Biochemist: Our target is a Paramecium transmembrane protein, or possibly one domain of it. Its sequence is: MIKLISRFCTLQKYYPTKYVAPNLWVNQKYIPIFKQKELSPEEQKQKIYLRMAKLVPITLYSSYWLFFGSLDVVHTSAFLGLFFLYSKSRFTHLQQEAKKPEYIYMDKDGKEYVIIYKLNASEPQSKYDDQKLREIFKLNENYGLLKFNVNDFKIVNSAAQPKSEYELYNLFALENSEEEIIKRPHNMFELDINQKLVLIKFGQNEYSGMNEYLNALMSKKQIIIK

The starting design, an 85-residue minibinder, is: SIKEIIIKFLLKLIQDLLKEIQEIKERRERLKKEYKKAIEEAEEEQKEELERLERRDEQDADEEIEYNKQLIYALQTLIAAVAAN

Predicted starting complex, target first:
């Protein structure tokens, strides 16, 4: 329904409250609106530890086998089931990592967007990558580039809608800050852009002041920079 | 025998993980040169972002290598269990 409405109307305009200084733009044209939070060395260590904790059941089952020492139907079925679960867990991890954008940029006219994302080992580079943009951003084989406009994506999944569309009811909430926007239920979106899935989490944006731009994009509005 | 089939399968998995580790290391060495060149040629504002991408790549390589090594240890333990049985 929203897609049909946008075909018959011009895009709604959005005038942001936060701006990026032109000297921080890439190629004097691309405005940074999203930057994935970088894990500290301690956070990276915790991520690795938690991921490896999923190997504990394999180790325990191997010890159990040494103790009982038989290849009966129960033990063989448990082994295959456990191995299947670990294979599925690894596959799921790779899919979730592939959805994370490293950067999102907006054209100064608010019409075109660029996502820079990390490629997984199975798909190192697309022939559709814009070679000029790759040179501007100095990207290597580990990173993909996805260029799109407001009409090129679908929202496949999102956080629950805000409890009330009329925030004027909340007279005691001083919710004009982008930090308050991050804490609301509508704070993550899964996009399908030309068959590439991208999961944008507003809370993971180093540029928290630019989350208003992402919100306007999710609402399919044209952002106007003055 | 079934035991030999299971052990052969587990050994193949270990070989694939070792190959993956080697591929990650080779890619890491190749990219060292590319990052050095890109950072040297970049505008000052862009250098920080490229250094961040380099750290991201190093973190990913370290994580995948360590995960694959621990999975190999688990598979070796499983092979020992099957062989002892």
């Amino acid at each position: 329904m929203i897609k049909l409405i946008s075909r018959f109307c011009t895009l709604q305009k959005y005038y942001p409250t936060k701006y990026v200084a032109p000297n921080l733009w890439v190629n004097q044209k691309y405005i940074p609106i999203f930057k994935q939070k970088e894990l500290s060395p301690e956070e990276q260590k915790q991520k690795i530890y938690l991921r490896m904790a999923k190997l504990v059941p394999i180790t325990l089952y191997s010890s159990y086998w040494l103790f009982f020492g038989s290849l009966d139907v129960v033990h063989t079925s448990a082994f295959l089931g456990l191995f299947f679960l670990y294979s599925k867990s690894r596959f799921t991890h790779l899919q979730q990592e592939a959805k994370k954008p490293e950067y999102i940029y907006m054209d100064k006219d608010g019409k075109e967007y660029v996502i820079i994302y990390k490629l997984n080992a199975s798909e190192p580079q697309s022939k559709y990558d814009d070679q000029k943009l790759r040179e501007i951003f100095k990207l290597n084989e580990n990173y993909g580039l996805l260029k799109f406009n407001v009409n090129d994506f679908k929202i496949v999944n999102s956080a629950a809608q805000p409890k009330s569309e009329y925030e004027l009811y909340n007279l005691f909430a001083l919710e004009n800050s982008e930090e308050e926007i991050i804490k609301r239920p509508h704070n993550m979106f899964e996009l399908d852009i030309n068959q590439k899935l991208v999961l944008i989490k507003f809370g993971q944006n180093e540029y928290s002041g630019m989350n208003e731009y992402l919100n306007a994009l999710m609402s399919k509005k044209q952002i106007i920079i003055k | 025998s079934i035991k030999e089939i299971i052990i052969k399968f587990l050994l193949k998995l270990i070989q694939d993980l070792l190959k993956e580790i080697q591929e990650i290391k080779e890619r890491r060495e190749r990219l060292k040169k590319e990052y050095k060149k890109a950072i040297e040629e970049a505008e000052e504002e862009q250098k920080e972002e490229l250094e961040r991408l380099e750290r991201r790549d190093e973190q990913d390589a370290d994580e995948e290598i360590e995960y694959n090594k621990q999975l190999i240890y688990a598979l070796q333990t499983l092979i020992a269990a099957v062989a002892a049985n």

Where does it sit?

Structural biologist: Its two helices lie along an extended site. Target helices offer hydrophobic side chains and the basic Lys47, Arg51 and Arg90, strands supply Glu102, Tyr103, Lys118 and Tyr143, and a loop runs from Lys138 to Asn142. Every structure and outcome here is computed, not measured.

Biochemist: With that design as the baseline, does a mutant with asparagine in place of Arg27 and aspartate in place of Glu45 bind less well?

Structural biologist: No, it's predicted to bind about as well. The binder's first helix loses Arg27's salt bridge to target Glu141, perhaps tolerably because binder Arg30 also pairs there. Position 45, on the second helix, only grazes the target either way.

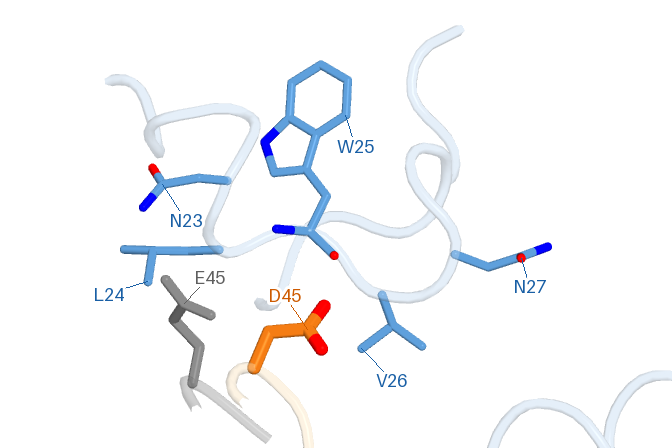
Aspartate (orange) in place of binder Glu45 (gray), with target Asn23, Leu24, Trp25, Val26 and Asn27 in blue. Throughout, dashed lines are the polar contacts of just the one model drawn; the text goes by what most predictions agree on, which may be fewer bonds.

Biochemist: Do threonine in place of Gln59 and asparagine in place of Leu78 undermine the baseline?

Structural biologist: No, the mutant is predicted to keep pace. On the second helix, Thr59 still touches target Gln44 but gives up hydrogen bonding. Asn78 stays against target Phe79, meets Trp65 and hydrogen-bonds to Ser62, which may compensate.

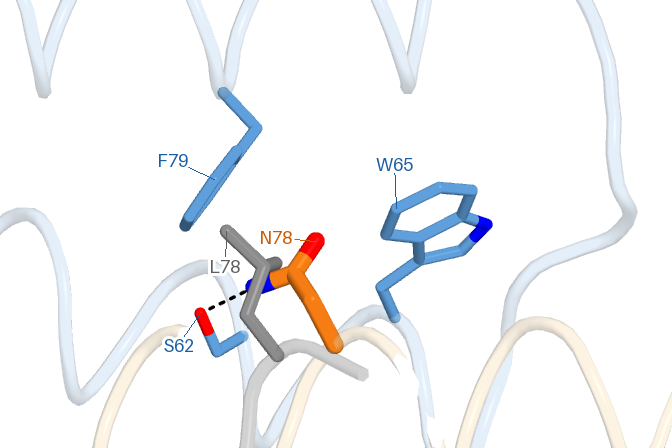
Asparagine in place of binder Leu78, with target Ser62, Trp65 and Phe79.

Biochemist: What would you expect from methionine in place of both Leu53 and Gln70?

Structural biologist: Probably no change in binding. Both second-helix positions keep their partners: target Tyr103 and Tyr143 for position 53, and target Met52 for position 70. Flexible methionine seems to fit either spot without adding much.

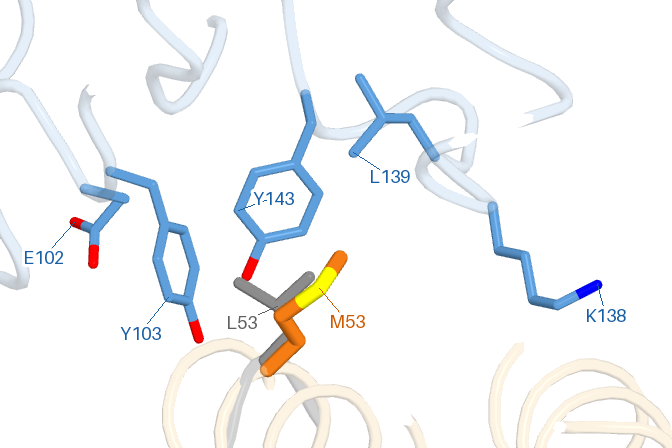
Methionine in place of binder Leu53, with target Tyr103, Leu139 and Tyr143.

Biochemist: What's the verdict on lysine in place of Arg27 and asparagine in place of Gln46?

Structural biologist: Unfavourable, with weaker predicted binding. Lys27 trades the salt bridge with target Glu141 for a hydrogen bond to Asn142. On the second helix, Gln46 reaches target Lys138 and the backbone of Ile136, whereas the shorter asparagine holds neither. Nearby binder residues also leave Lys138, so that patch may be loosening.

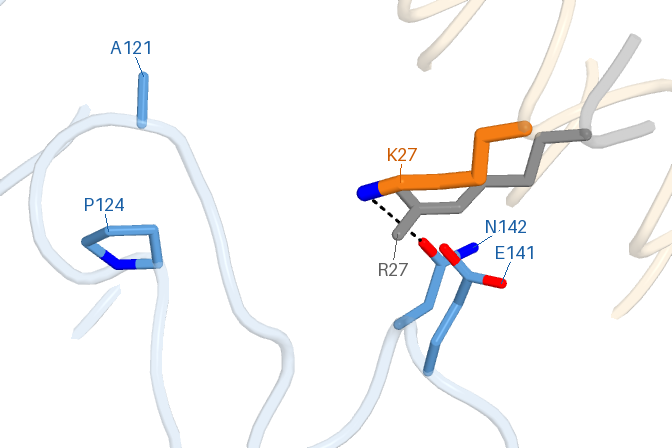
Lysine in place of binder Arg27, with target Glu141 and Asn142.

Biochemist: What happens when the binder carries lysine in place of Arg52 and threonine in place of Glu63?

Structural biologist: Binding probably deteriorates sharply. Arg52 pairs with target Glu102 and hydrogen-bonds to Tyr103 and the Gln36 backbone, while lysine merely brushes target Glu38. Thr63 still touches target Ile48 but has no charge to pair with Lys47 and Arg51. Either loss on the second helix could be responsible.

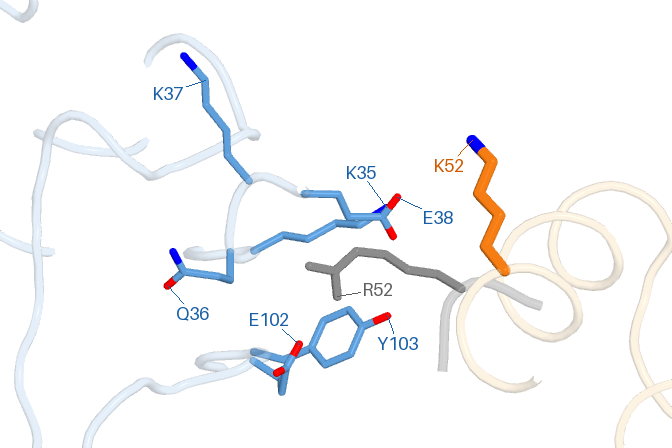
Lysine in place of binder Arg52, with target Gln36, Glu38, Glu102 and Tyr103.

Biochemist: How is recognition altered by arginine in place of both Tyr35 and Glu63, with isoleucine in place of Val82?

Structural biologist: It's predicted to worsen greatly. Arg63 puts positive charge beside target Lys47 and Arg51, plausibly turning attraction into repulsion. The first helix also loses Tyr35's hydrogen bond to target Asn140. Near the binder's end, Ile82 retains contact with target Trp65.

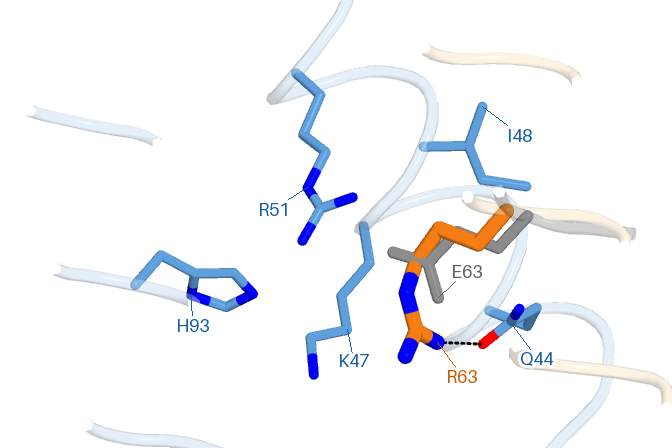
Arginine in place of binder Glu63, with target Lys47, Ile48 and Arg51.

Biochemist: Does the mutant with asparagine in place of both Asp60 and Gln70 bind less well than the baseline?

Structural biologist: Yes, less well, by prediction. Midway along the second helix, Asn60 still touches target Lys118 but cannot form aspartate's salt bridge. Asn70 stays against target Met52, so the missing charge is the likelier cause, though the swaps aren't separated.

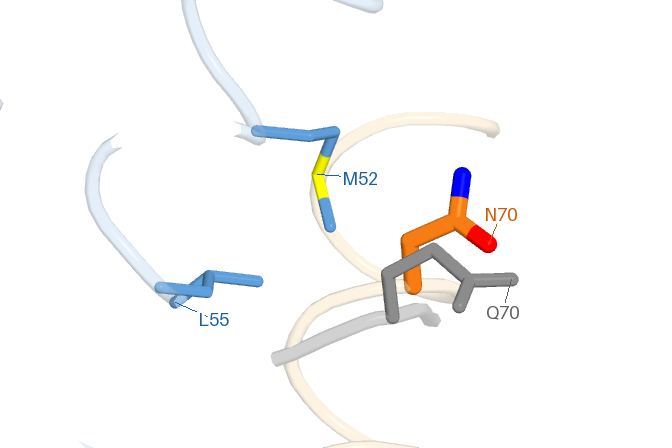
Asparagine in place of binder Gln70, with target Met52 and Leu55.

Biochemist: Do leucine in place of Glu34 and phenylalanine in place of Leu53 undermine what the baseline does well?

Structural biologist: Yes, they're predicted to undermine it. On the first helix, Leu34 removes a negative charge near target Glu141 but finds no lasting partner. Phe53 keeps the target tyrosines and adds Ile116 and Leu139, while binder Glu49 and Arg52 lose hydrogen bonds to target Tyr103. These mixed changes don't clearly explain the decline.

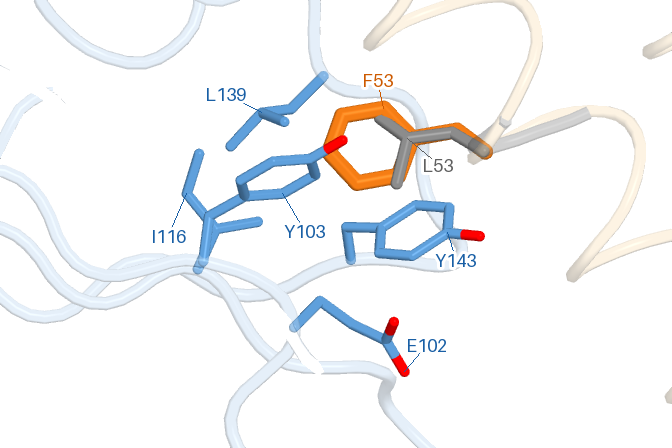
Phenylalanine in place of binder Leu53, with target Tyr103, Ile116, Leu139 and Tyr143.

Biochemist: What would you expect from glutamine in place of Arg30, phenylalanine in place of Glu34 and leucine in place of Glu45?

Structural biologist: Probably no real effect on binding. Gln30 gives up a salt bridge to target Glu141, but Phe34 settles against target Leu139 and Asn140, and Leu45 against target Leu24. The added packing may offset the lost pairing.

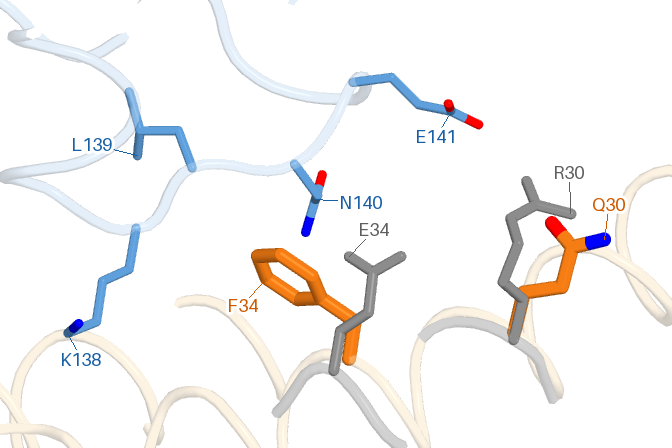
Phenylalanine in place of binder Glu34 and glutamine in place of Arg30, with target Leu139, Asn140 and Glu141.

Biochemist: What's the verdict on glycine in place of Leu13, tyrosine in place of Arg27 and methionine in place of Leu53?

Structural biologist: Unfavourable: modelled binding weakens. Gly13 loses leucine's contact with target Phe83 and may destabilise the first helix. Tyr27 hydrogen-bonds to target Glu141 and Asn142, but neither it nor binder Arg30 now makes a salt bridge there. Met53 shifts from target Tyr103 to Leu139, though its earlier tolerance makes it less suspect.

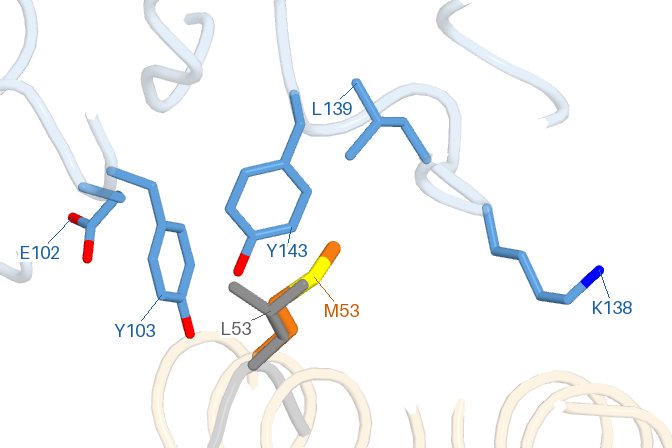
Methionine in place of binder Leu53, with target Tyr103, Leu139 and Tyr143.

Biochemist: What happens with glutamine in place of Arg55, serine in place of Ala74 and glycine in place of Ala81?

Structural biologist: Binding probably deteriorates. Along the second helix, Gln55 loses the salt bridge to target Glu38, and Gly81 lacks the methyl that rests on target Trp65 and Leu66. Ser74 gains hydrogen bonds to target Thr59 and Ser62, apparently too little to compensate.

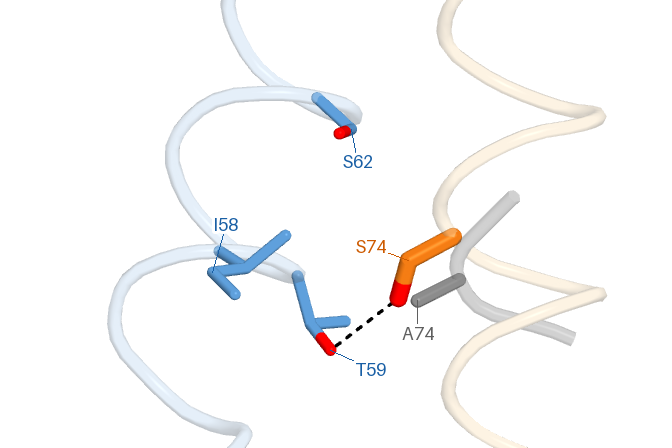
Serine in place of binder Ala74, with target Ile58, Thr59 and Ser62.

Biochemist: How do tyrosine in place of Arg52 and phenylalanine in place of Leu53 alter recognition?

Structural biologist: Predicted recognition is essentially unchanged. Tyr52 stays against target Lys35 and Tyr103 and replaces the Glu102 salt bridge with a hydrogen bond, while Phe53 again reaches target Ile116 and Leu139. That suggests a polar ring can stand in for arginine.

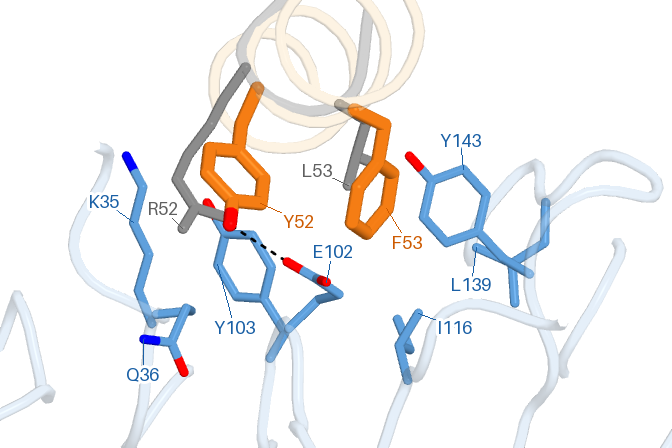
Tyrosine in place of binder Arg52 and phenylalanine in place of Leu53, with target Lys35, Glu102, Tyr103 and Tyr143.

Biochemist: Does the mutant with methionine in place of Leu17, aspartate in place of Glu20 and arginine in place of Glu63 bind less well?

Structural biologist: Yes, it's expected to bind less well. On the first helix, position 17 has little contact either way, and Asp20 seems too short for glutamate's salt bridge to target Arg90. Arg63 again forfeits pairing with target Lys47 and Arg51. These basic residues appear to prefer acids that can reach them.

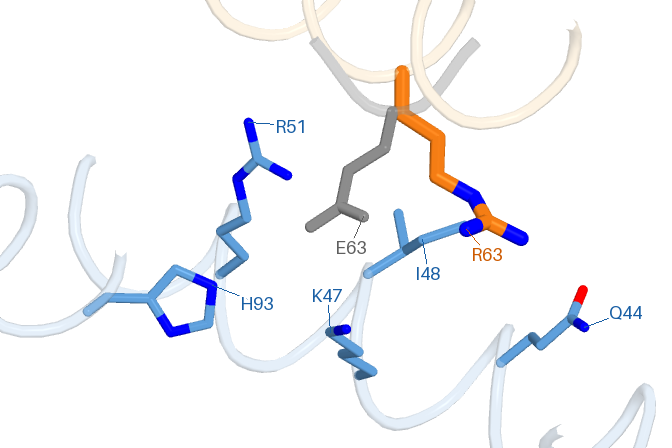
Arginine in place of binder Glu63, with target Lys47, Ile48 and Arg51.

Biochemist: Does leucine in place of both Arg27 and Arg30 undermine the baseline?

Structural biologist: Yes, predicted binding suffers. The binder shifts position, Leu27 meets target Tyr14, and Leu30 has no stable partner. Neither can pair with target Glu141. Since other mutants tolerate losing either arginine, this loop may need at least one basic partner.

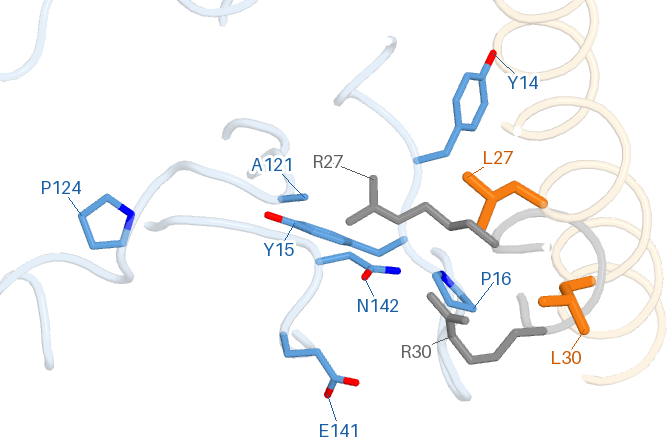
Leucine in place of binder Arg27 and Arg30, with target Tyr14, Glu141 and Asn142.

Biochemist: What would you expect from lysine in place of Arg27, asparagine in place of Ala38 and histidine in place of Arg52?

Structural biologist: Probably stronger binding, and this mutant becomes the baseline. His52 lies against target Lys35 and Tyr103, exchanging arginine's salt bridge for hydrogen bonds to target Glu38 and Glu102. Lys27 again hydrogen-bonds to target Asn142, and first-helix Asn38 touches target Lys138 as alanine does. A compact polar ring may suit the mixed charges around position 52, but no swap can take sole credit.

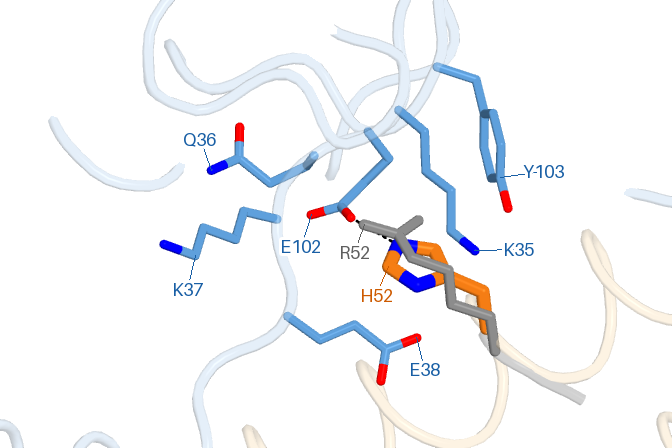
Histidine in place of binder Arg52, with target Lys35, Glu38, Glu102 and Tyr103.

Biochemist: What's the verdict on glutamate in place of Asp62 and alanine in place of Gln70?

Structural biologist: Favourable: predicted binding improves, and both swaps join the baseline. On the second helix, Asp62 has no lasting contact, whereas the longer glutamate hydrogen-bonds to target Gln44 and rests on Ile48. Ala70 still touches target Met52 and is a good helix former. Either or both could help.

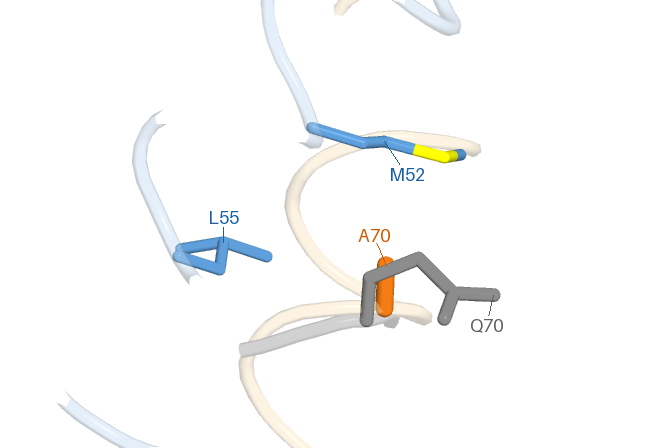
Alanine in place of binder Gln70, with target Met52 and Leu55.

Biochemist: What happens with leucine in place of Gln46, phenylalanine in place of Leu53 and methionine in place of Ala74?

Structural biologist: Binding probably stays level, so the baseline stands. Leu46 trades the hydrogen bond to target Ile136 for packing against Phe137 and Lys138. Phe53 adds target Ile116 and Leu139, and Met74 extends beyond target Ile58 to Leu55, Phe83 and Tyr86. The contacts don't explain why this brings no gain.

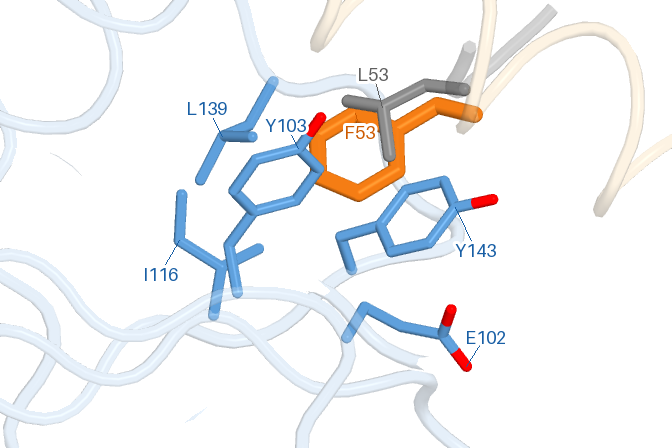
Phenylalanine in place of binder Leu53, with target Tyr103, Ile116, Leu139 and Tyr143.

Biochemist: Which design comes out best overall?

Structural biologist: The one carrying Lys27, Asn38, His52, Glu62 and Ala70. It's predicted to bind better than the start, with a confidently modelled interface. Its sequence is: SIKEIIIKFLLKLIQDLLKEIQEIKEKRERLKKEYKKNIEEAEEEQKEELEHLERRDEQDAEEEIEYNKALIYALQTLIAAVAAN

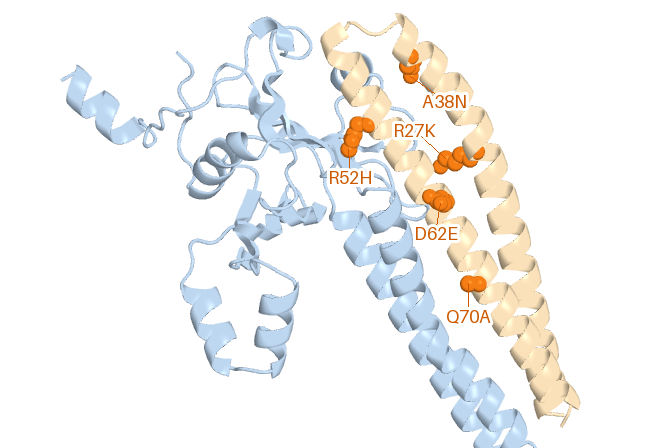
The whole final complex, with the target pale blue, the binder pale orange and side chains that differ from the start as orange spheres.

Biochemist: So what does this target want from a binder?

Structural biologist: The predictions favour matched charges: binder Glu63 facing target Lys47 and Arg51, Asp60 facing target Lys118, Glu20 facing target Arg90, and a basic residue at 27 or 30 near target Glu141. They favour histidine at binder position 52, with arginine or tyrosine also workable, a hydrophobic residue at 53 against the target tyrosines, and Glu62 together with Ala70.

They argue against removing those acids, shortening binder Glu20 or Gln46, putting lysine at 52, or placing glycine at the helical contacts 13 and 81. Extra hydrophobic bulk brings no reliable predicted gain. Because the swaps come in groups, each single-position preference remains an inference.